Side-chain substitutions in a minibinder against HycA

This site on HycA, the formate hydrogenlyase regulatory protein, posed a mixed chemical problem. Aromatic and aliphatic side chains lay among acidic and basic ones, and loops exposed backbone groups that would otherwise bond to water. A 64-residue minibinder had to fit this patchwork. All structures and binding effects described here were inferred by computation, and none was measured.

Target sequence: MTGAGLGDDVRCRIYGFAMAVPEIIPIAHEPGYRTDTIGRYADGQFLASVTYAFPQGYTIGDDWEEHKRLYSVLHRFDHEGRHLDSDIGYAGTYAEQQQHPVGDGSVMARAEARMAALLDGLPEREYGDIAIRPFQLTVDGVLFGLVVEHHDRESGDGDGEDGEGESEDDWAELHPDQLGFYAPWDGLYDT

Starting binder sequence: RRRRFRKRKFDRVYEKDGYLILIRGDNNFWLRIDDDDADIDFEQFDVEELFDFAEDKGLELEIR

The two are predicted to dock like this:
Amino acid sequence: MTGAGLGDDVRCRIYGFAMAVPEIIPIAHEPGYRTDTIGRYADGQFLASVTYAFPQGYTIGDDWEEHKRLYSVLHRFDHEGRHLDSDIGYAGTYAEQQQHPVGDGSVMARAEARMAALLDGLPEREYGDIAIRPFQLTVDGVLFGLVVEHHDRESGDGDGEDGEGESEDDWAELHPDQLGFYAPWDGLYDT
Amino acid sequence: RRRRFRKRKFDRVYEKDGYLILIRGDNNFWLRIDDDDADIDFEQFDVEELFDFAEDKGLELEIR
Repeated sequence: MTGAGLGDDVRCRIYGFAMAVPEIIPIAHEPGYRTDTIGRYADGQFLASVTYAFPQGYTIGDDWEEHKRLYSVLHRFDHEGRHLDSDIGYAGTYAEQQQHPVGDGSVMARAEARMAALLDGLPEREYGDIAIRPFQLTVDGVLFGLVVEHHDRESGDGDGEDGEGESEDDWAELHPDQLGFYAPWDGLYDT
Repeated sequence: RRRRFRKRKFDRVYEKDGYLILIRGDNNFWLRIDDDDADIDFEQFDVEELFDFAEDKGLELEIR
């Protein structure tokens, strides 16, 4: 919250806050890592992953393997980064994957095959950096999207932050992948 | 590989078959620990501290 003050301190905090989460958030393409399958295609941009998720509201207990769900996820955007639609396919649980971890019938193999088919349907697909606006949706109790996250900043006039430049700023998080994007907004992320 | 991690705690930490298993929504981490390290309160670690610990000790940290 910006204070009622009108000085340069208020403007600096506002500009620092605004520079912390831009309207269009760059995401860097990193082959072989967490942003392996993102890029552009004939109709815009895409952001895809095969990722596990827990349902919202689930308290993780001894049965977590049966509640951790694997999804194939494709988000599509126009060229200006506005979300158009998503294709989200449930493949199975972590427990099911562990019971049959090898072969084309495994949970992971089916999710990856579904993802490959979705990507094949993107005309003129080229992997690379993207820049997209925040968006979110909920499917079967699981949150998906790039969501701006806020720290509780009610004591923001103090210097009680422990993290250097990262723990008190707002950021954007890709759900359920748990990739955190933050200043300087160069497309790099925490995991 | 990128190793920039927020200070995010694990959702669950427990031991099984000589491994420390650390659960997050996206990834699970498996670390072979020895008896000398069994007293460490890994529940207080975040992911960066876990990677730093494994690197300092020369231990293999697996993402399963």

Each mutant was built on and compared with the working design, the best one up to that point.

N27R, in the binder's third strand, scored above the starting design and became the working design. The asparagine had only grazed target R34 and K68, whereas the arginine lay against R34 despite their like charges. The binder also shifted, and its R2 and R3 gained hydrogen bonds to target Y189 and Y182, so the benefit may have come from repositioning as well as local packing.

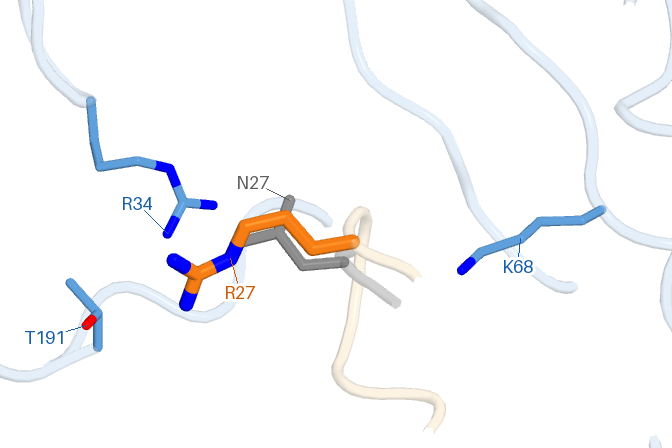
N27R beside target R34, K68 and T191, with the old side chain gray, the new one orange and target residues blue. Here and below, any dashes link polar atoms that lie close in one sampled model; some don't hold up in repeat predictions, and the text doesn't count them.

R6S/R12Q/D26W was predicted to impair binding. In the binder's N-terminal loop, serine lost the arginine's contact with target W171. In the first strand, glutamine still touched target I60 but lacked the salt bridge to D62 and the hydrogen bonds to the I60 and G61 backbone. At loop position 26, tryptophan traded a salt bridge with target R34 for packing and hydrogen bonds. No single substitution could be blamed.

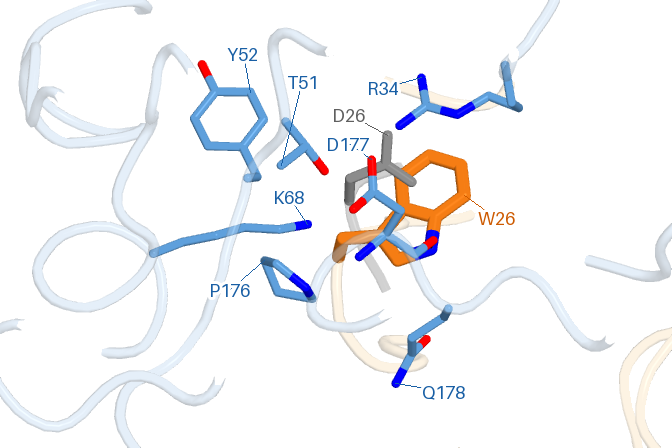
D26W with target R34, Y52, K68 and D177.

D26N scored level with the working design and was not kept. Asparagine gave up the salt bridge to target R34, but it hydrogen-bonded to the backbone of target F54 and P176 while its own backbone bonded to K68 and Q178. In the shifted pose, the gains and losses apparently cancelled.

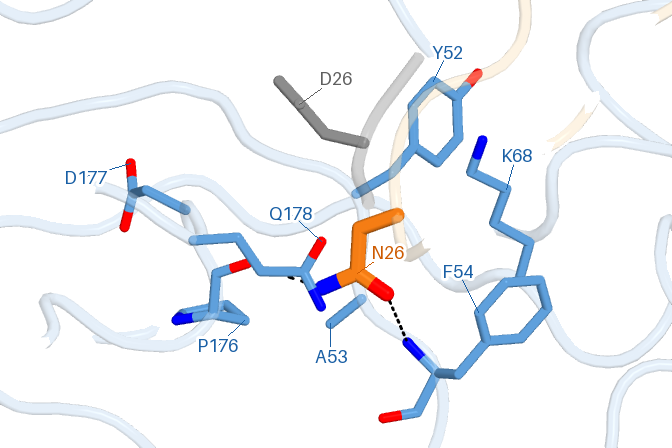
D26N with target F54, K68, P176 and Q178.

The predicted effect of R12Y/N28S was negative. Tyrosine covered target I60, G61 and D62 without the arginine's salt bridge or hydrogen bonds. In the third strand, serine stayed against target W64 but lost the asparagine's hydrogen bond to K68. Both positions kept packing and shed polar contacts, and either loss could have mattered.

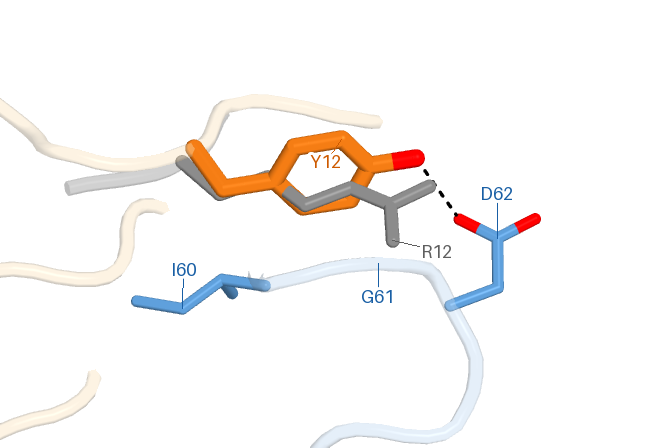
R12Y with target I60, G61 and D62.

R4K/Y14I was predicted to improve binding and was carried forward. Either basic residue at position 4 only brushed target Y182 and D190. In the first strand, isoleucine lost the tyrosine's hydrogen bond to target W64 but still rested against it. Binder I21 also gained contact with W64, and binder I23 with target I60, suggesting a closer hydrophobic fit, although binder R12 lost its salt bridge.

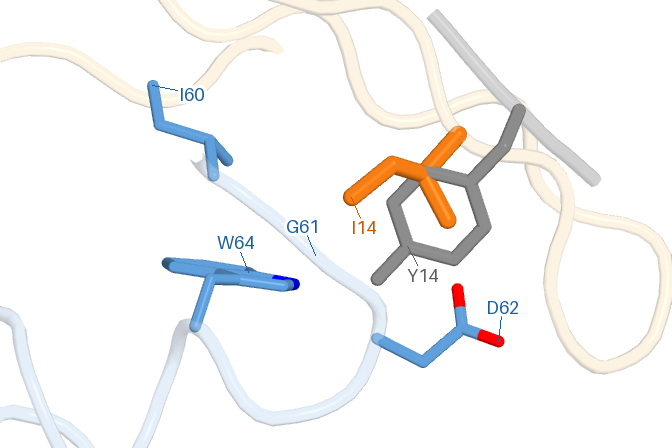
Y14I with target I60, G61, D62 and W64.

The reversal K4R had an essentially neutral predicted effect, so lysine stayed. Arginine again made only glancing contact with target Y182 and D190. Since position 4 made little difference here, the preceding gain probably belonged to Y14I.

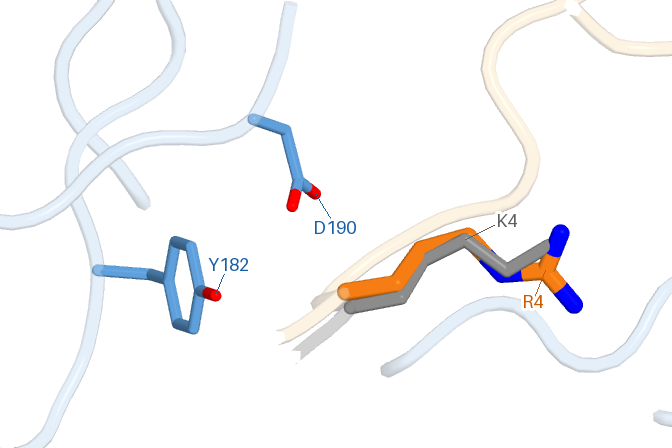
K4R with target Y182 and D190.

I23S/R64M scored far below the working design. Binder I23, in the second strand, had nestled among target F54, I60 and W64, and the backbone of the binder's terminal R64 had bonded to target Y94. The mutant could not be placed reliably, leaving its contacts unknown. A small polar serine would plausibly suit that hydrophobic cluster poorly, but its effect was not separated from the methionine's.

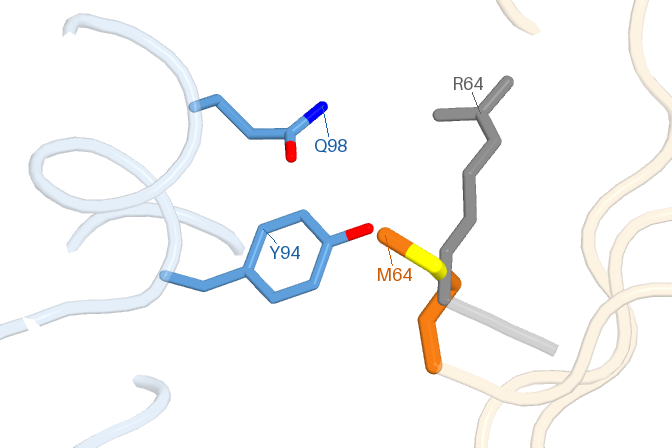
R64M with target Y94 and Q98.

W30E, in the third strand, had a negative predicted effect. Glutamate preserved a hydrogen bond to target Y94 but lost the tryptophan's packing against target W64, and binder R64 lost its own bond to Y94. In this background, nothing appeared to compensate.

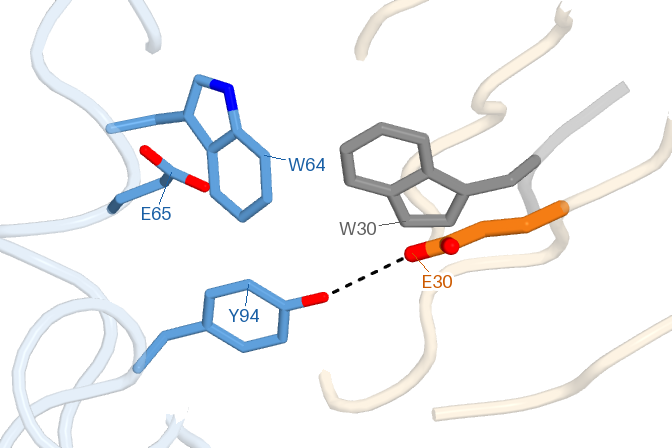
W30E with target W64, E65 and Y94.

R12L/D26I/N28D was predicted to impair binding severely, and no dependable model of the complex emerged. The original residues had supplied a hydrogen bond to the target I60 backbone, a salt bridge to target R34 and a hydrogen bond to target K68, respectively. Leucine and isoleucine side chains cannot make such polar contacts, which may explain part of the drop.

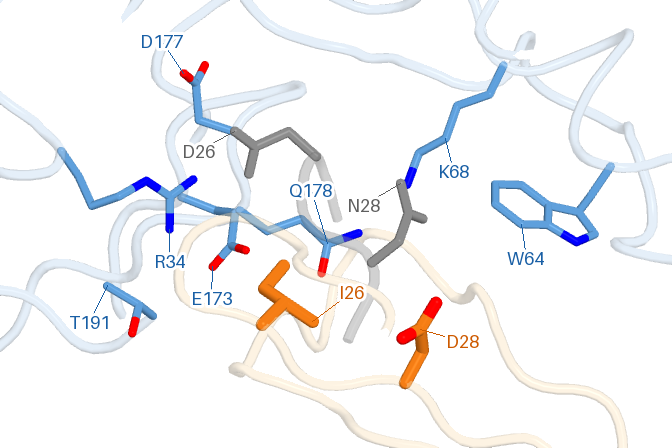
D26I and N28D, laid onto the earlier design's pose, with target R34, W64, K68 and Q178.

For R24L/D26H/R27Q, the predicted effect was strongly negative. Leucine in the second strand lost the hydrogen bond to target Q178, and glutamine lost both the packing against target R34 and a bond to the T191 backbone. Histidine found new contacts around target F54 and Q178 as the binder shifted. These apparently could not offset the loss of both arginines and the aspartate's salt bridge.

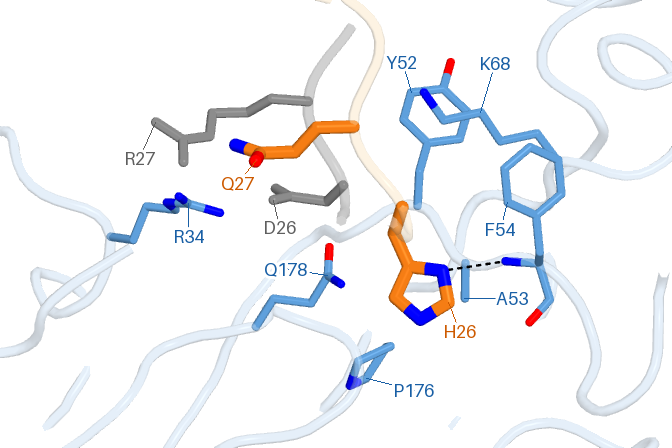
D26H and R27Q with target R34, F54, K68 and Q178.

R12L/D26F/W30D scored far below the working design and gave no trustworthy placement. It removed the side chains that had bonded to the target I60 backbone, paired with target R34 and spanned target W64 and Y94. Disturbing these separate anchors together may have been too much, though their individual shares were unknown.

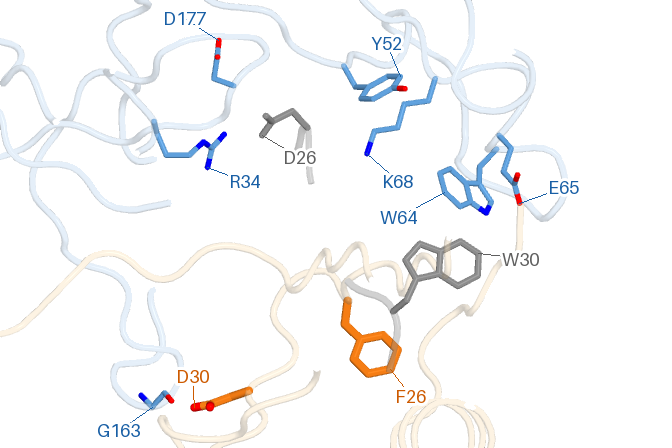
D26F and W30D, laid onto the earlier design's pose, with target R34, Y52, W64 and E65.

R12L alone was predicted to impair binding. Leucine still lay against target I60 but could not hydrogen-bond to its backbone, and binder I14 and I21 lost contact with target W64. The arginine's polar tip may therefore have helped align the neighboring hydrophobic patch.

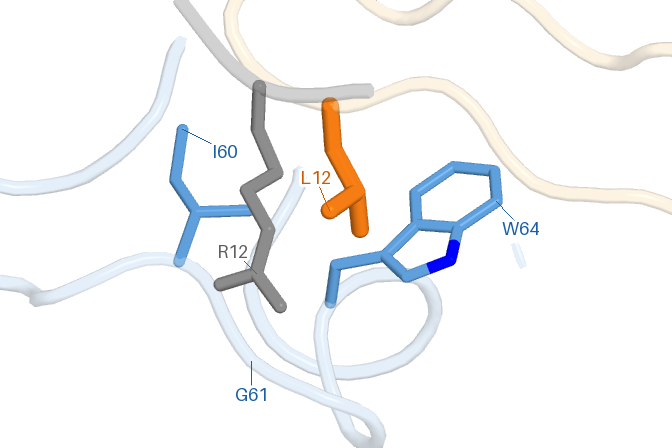
R12L with target I60, G61 and W64.

K4R/D26N/E62D left predicted binding about unchanged and was set aside. The binder shifted, and its R4 formed a salt bridge with target D190 and a backbone-to-backbone bond with T191. Binder N26 again exchanged the salt bridge to target R34 for a hydrogen-bond network. Position 62, in the fourth strand, made no lasting target contact with either acid.

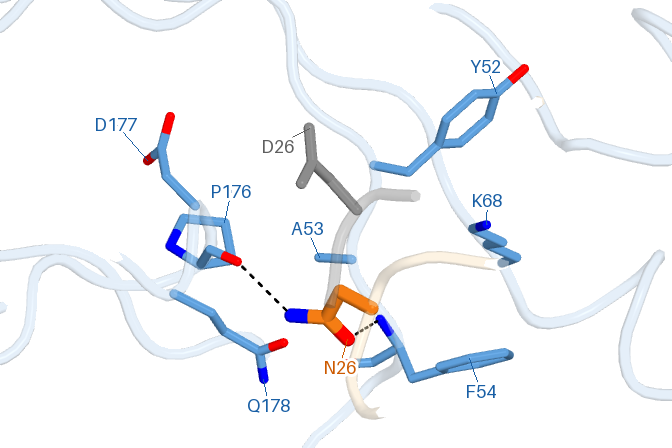
D26N with target A53, F54, P176 and Q178.

R64Y had a large negative predicted effect. The tyrosine hardly reached target Y94, and the backbone hydrogen bond from this position disappeared. Binder G25 and N28 also lost their bonds to target K68. Because the arginine had bonded through its backbone, the local contacts did not fully explain why its side chain mattered so much.

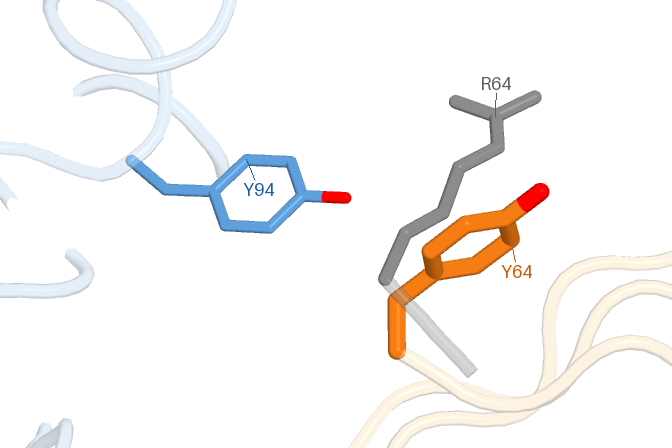
R64Y with target Y94.

K4R/D26N/W30E scored above the working design and replaced it. In a shifted pose, binder R4 engaged target D190 and T191, and binder N26 traded the salt bridge for bonds to target F54, P176, K68 and Q178. Binder E30 kept the bond to target Y94 while giving up contact with W64. W30E alone had been unfavorable, and the other two substitutions had been neutral alongside E62D. The gain thus seemed to depend on the combination, though the contacts did not show why.

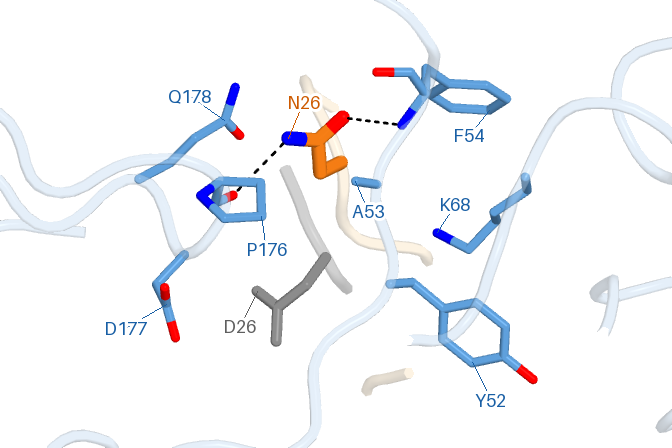
D26N with target F54, K68, P176 and Q178.

R1A scored about the same as the working design and was not adopted. Neither residue at the binder's N-terminus held a steady contact with the target. Binder R4 lost its salt bridge to target D190 and binder F5 gained contact with T191, with little net effect.

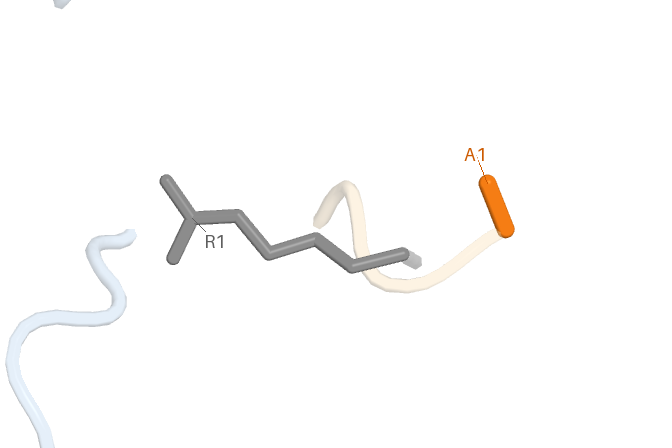
R1A, with the old binder laid onto the new pose and no target residue close enough to draw.

The best design overall was the one produced by K4R/D26N/W30E. With R4 restored, it differed from the start by Y14I/D26N/N27R/W30E. It scored far above the starting design, and its interface was predicted with confidence.

Final binder sequence: RRRRFRKRKFDRVIEKDGYLILIRGNRNFELRIDDDDADIDFEQFDVEELFDFAEDKGLELEIR

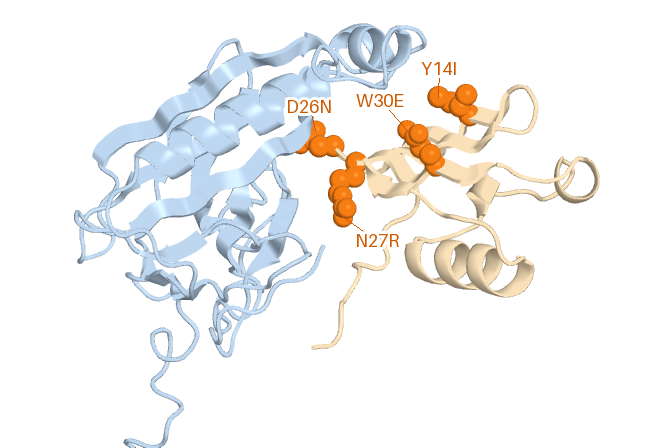
The final complex, with the target pale blue, the binder pale orange and side chains that differ from the start as orange spheres.

The predictions favored a hydrophobic patch with polar anchors around it. Isoleucines at binder positions 14, 21 and 23 covered target W64, with I23 also reaching target I60. Arginine was preferred at position 12 for bonding to the target loop from I60 to D62, at 27 for packing against target R34, and at 64 beside target Y94 and Q98. Binder N28, bonded to target K68, and binder R24 also lay in the interface, although neither was changed alone. Asparagine at 26 and glutamate at 30 were favored only together, in a design that also had R4, while position 1 tolerated alanine and position 4 either basic residue.

The predictions argued against replacing the arginines at 12 and 64. Less directly, since these changes came in groups, they also disfavored a small polar residue at 23, bulky or hydrophobic residues at 26, and serine or aspartate at 28.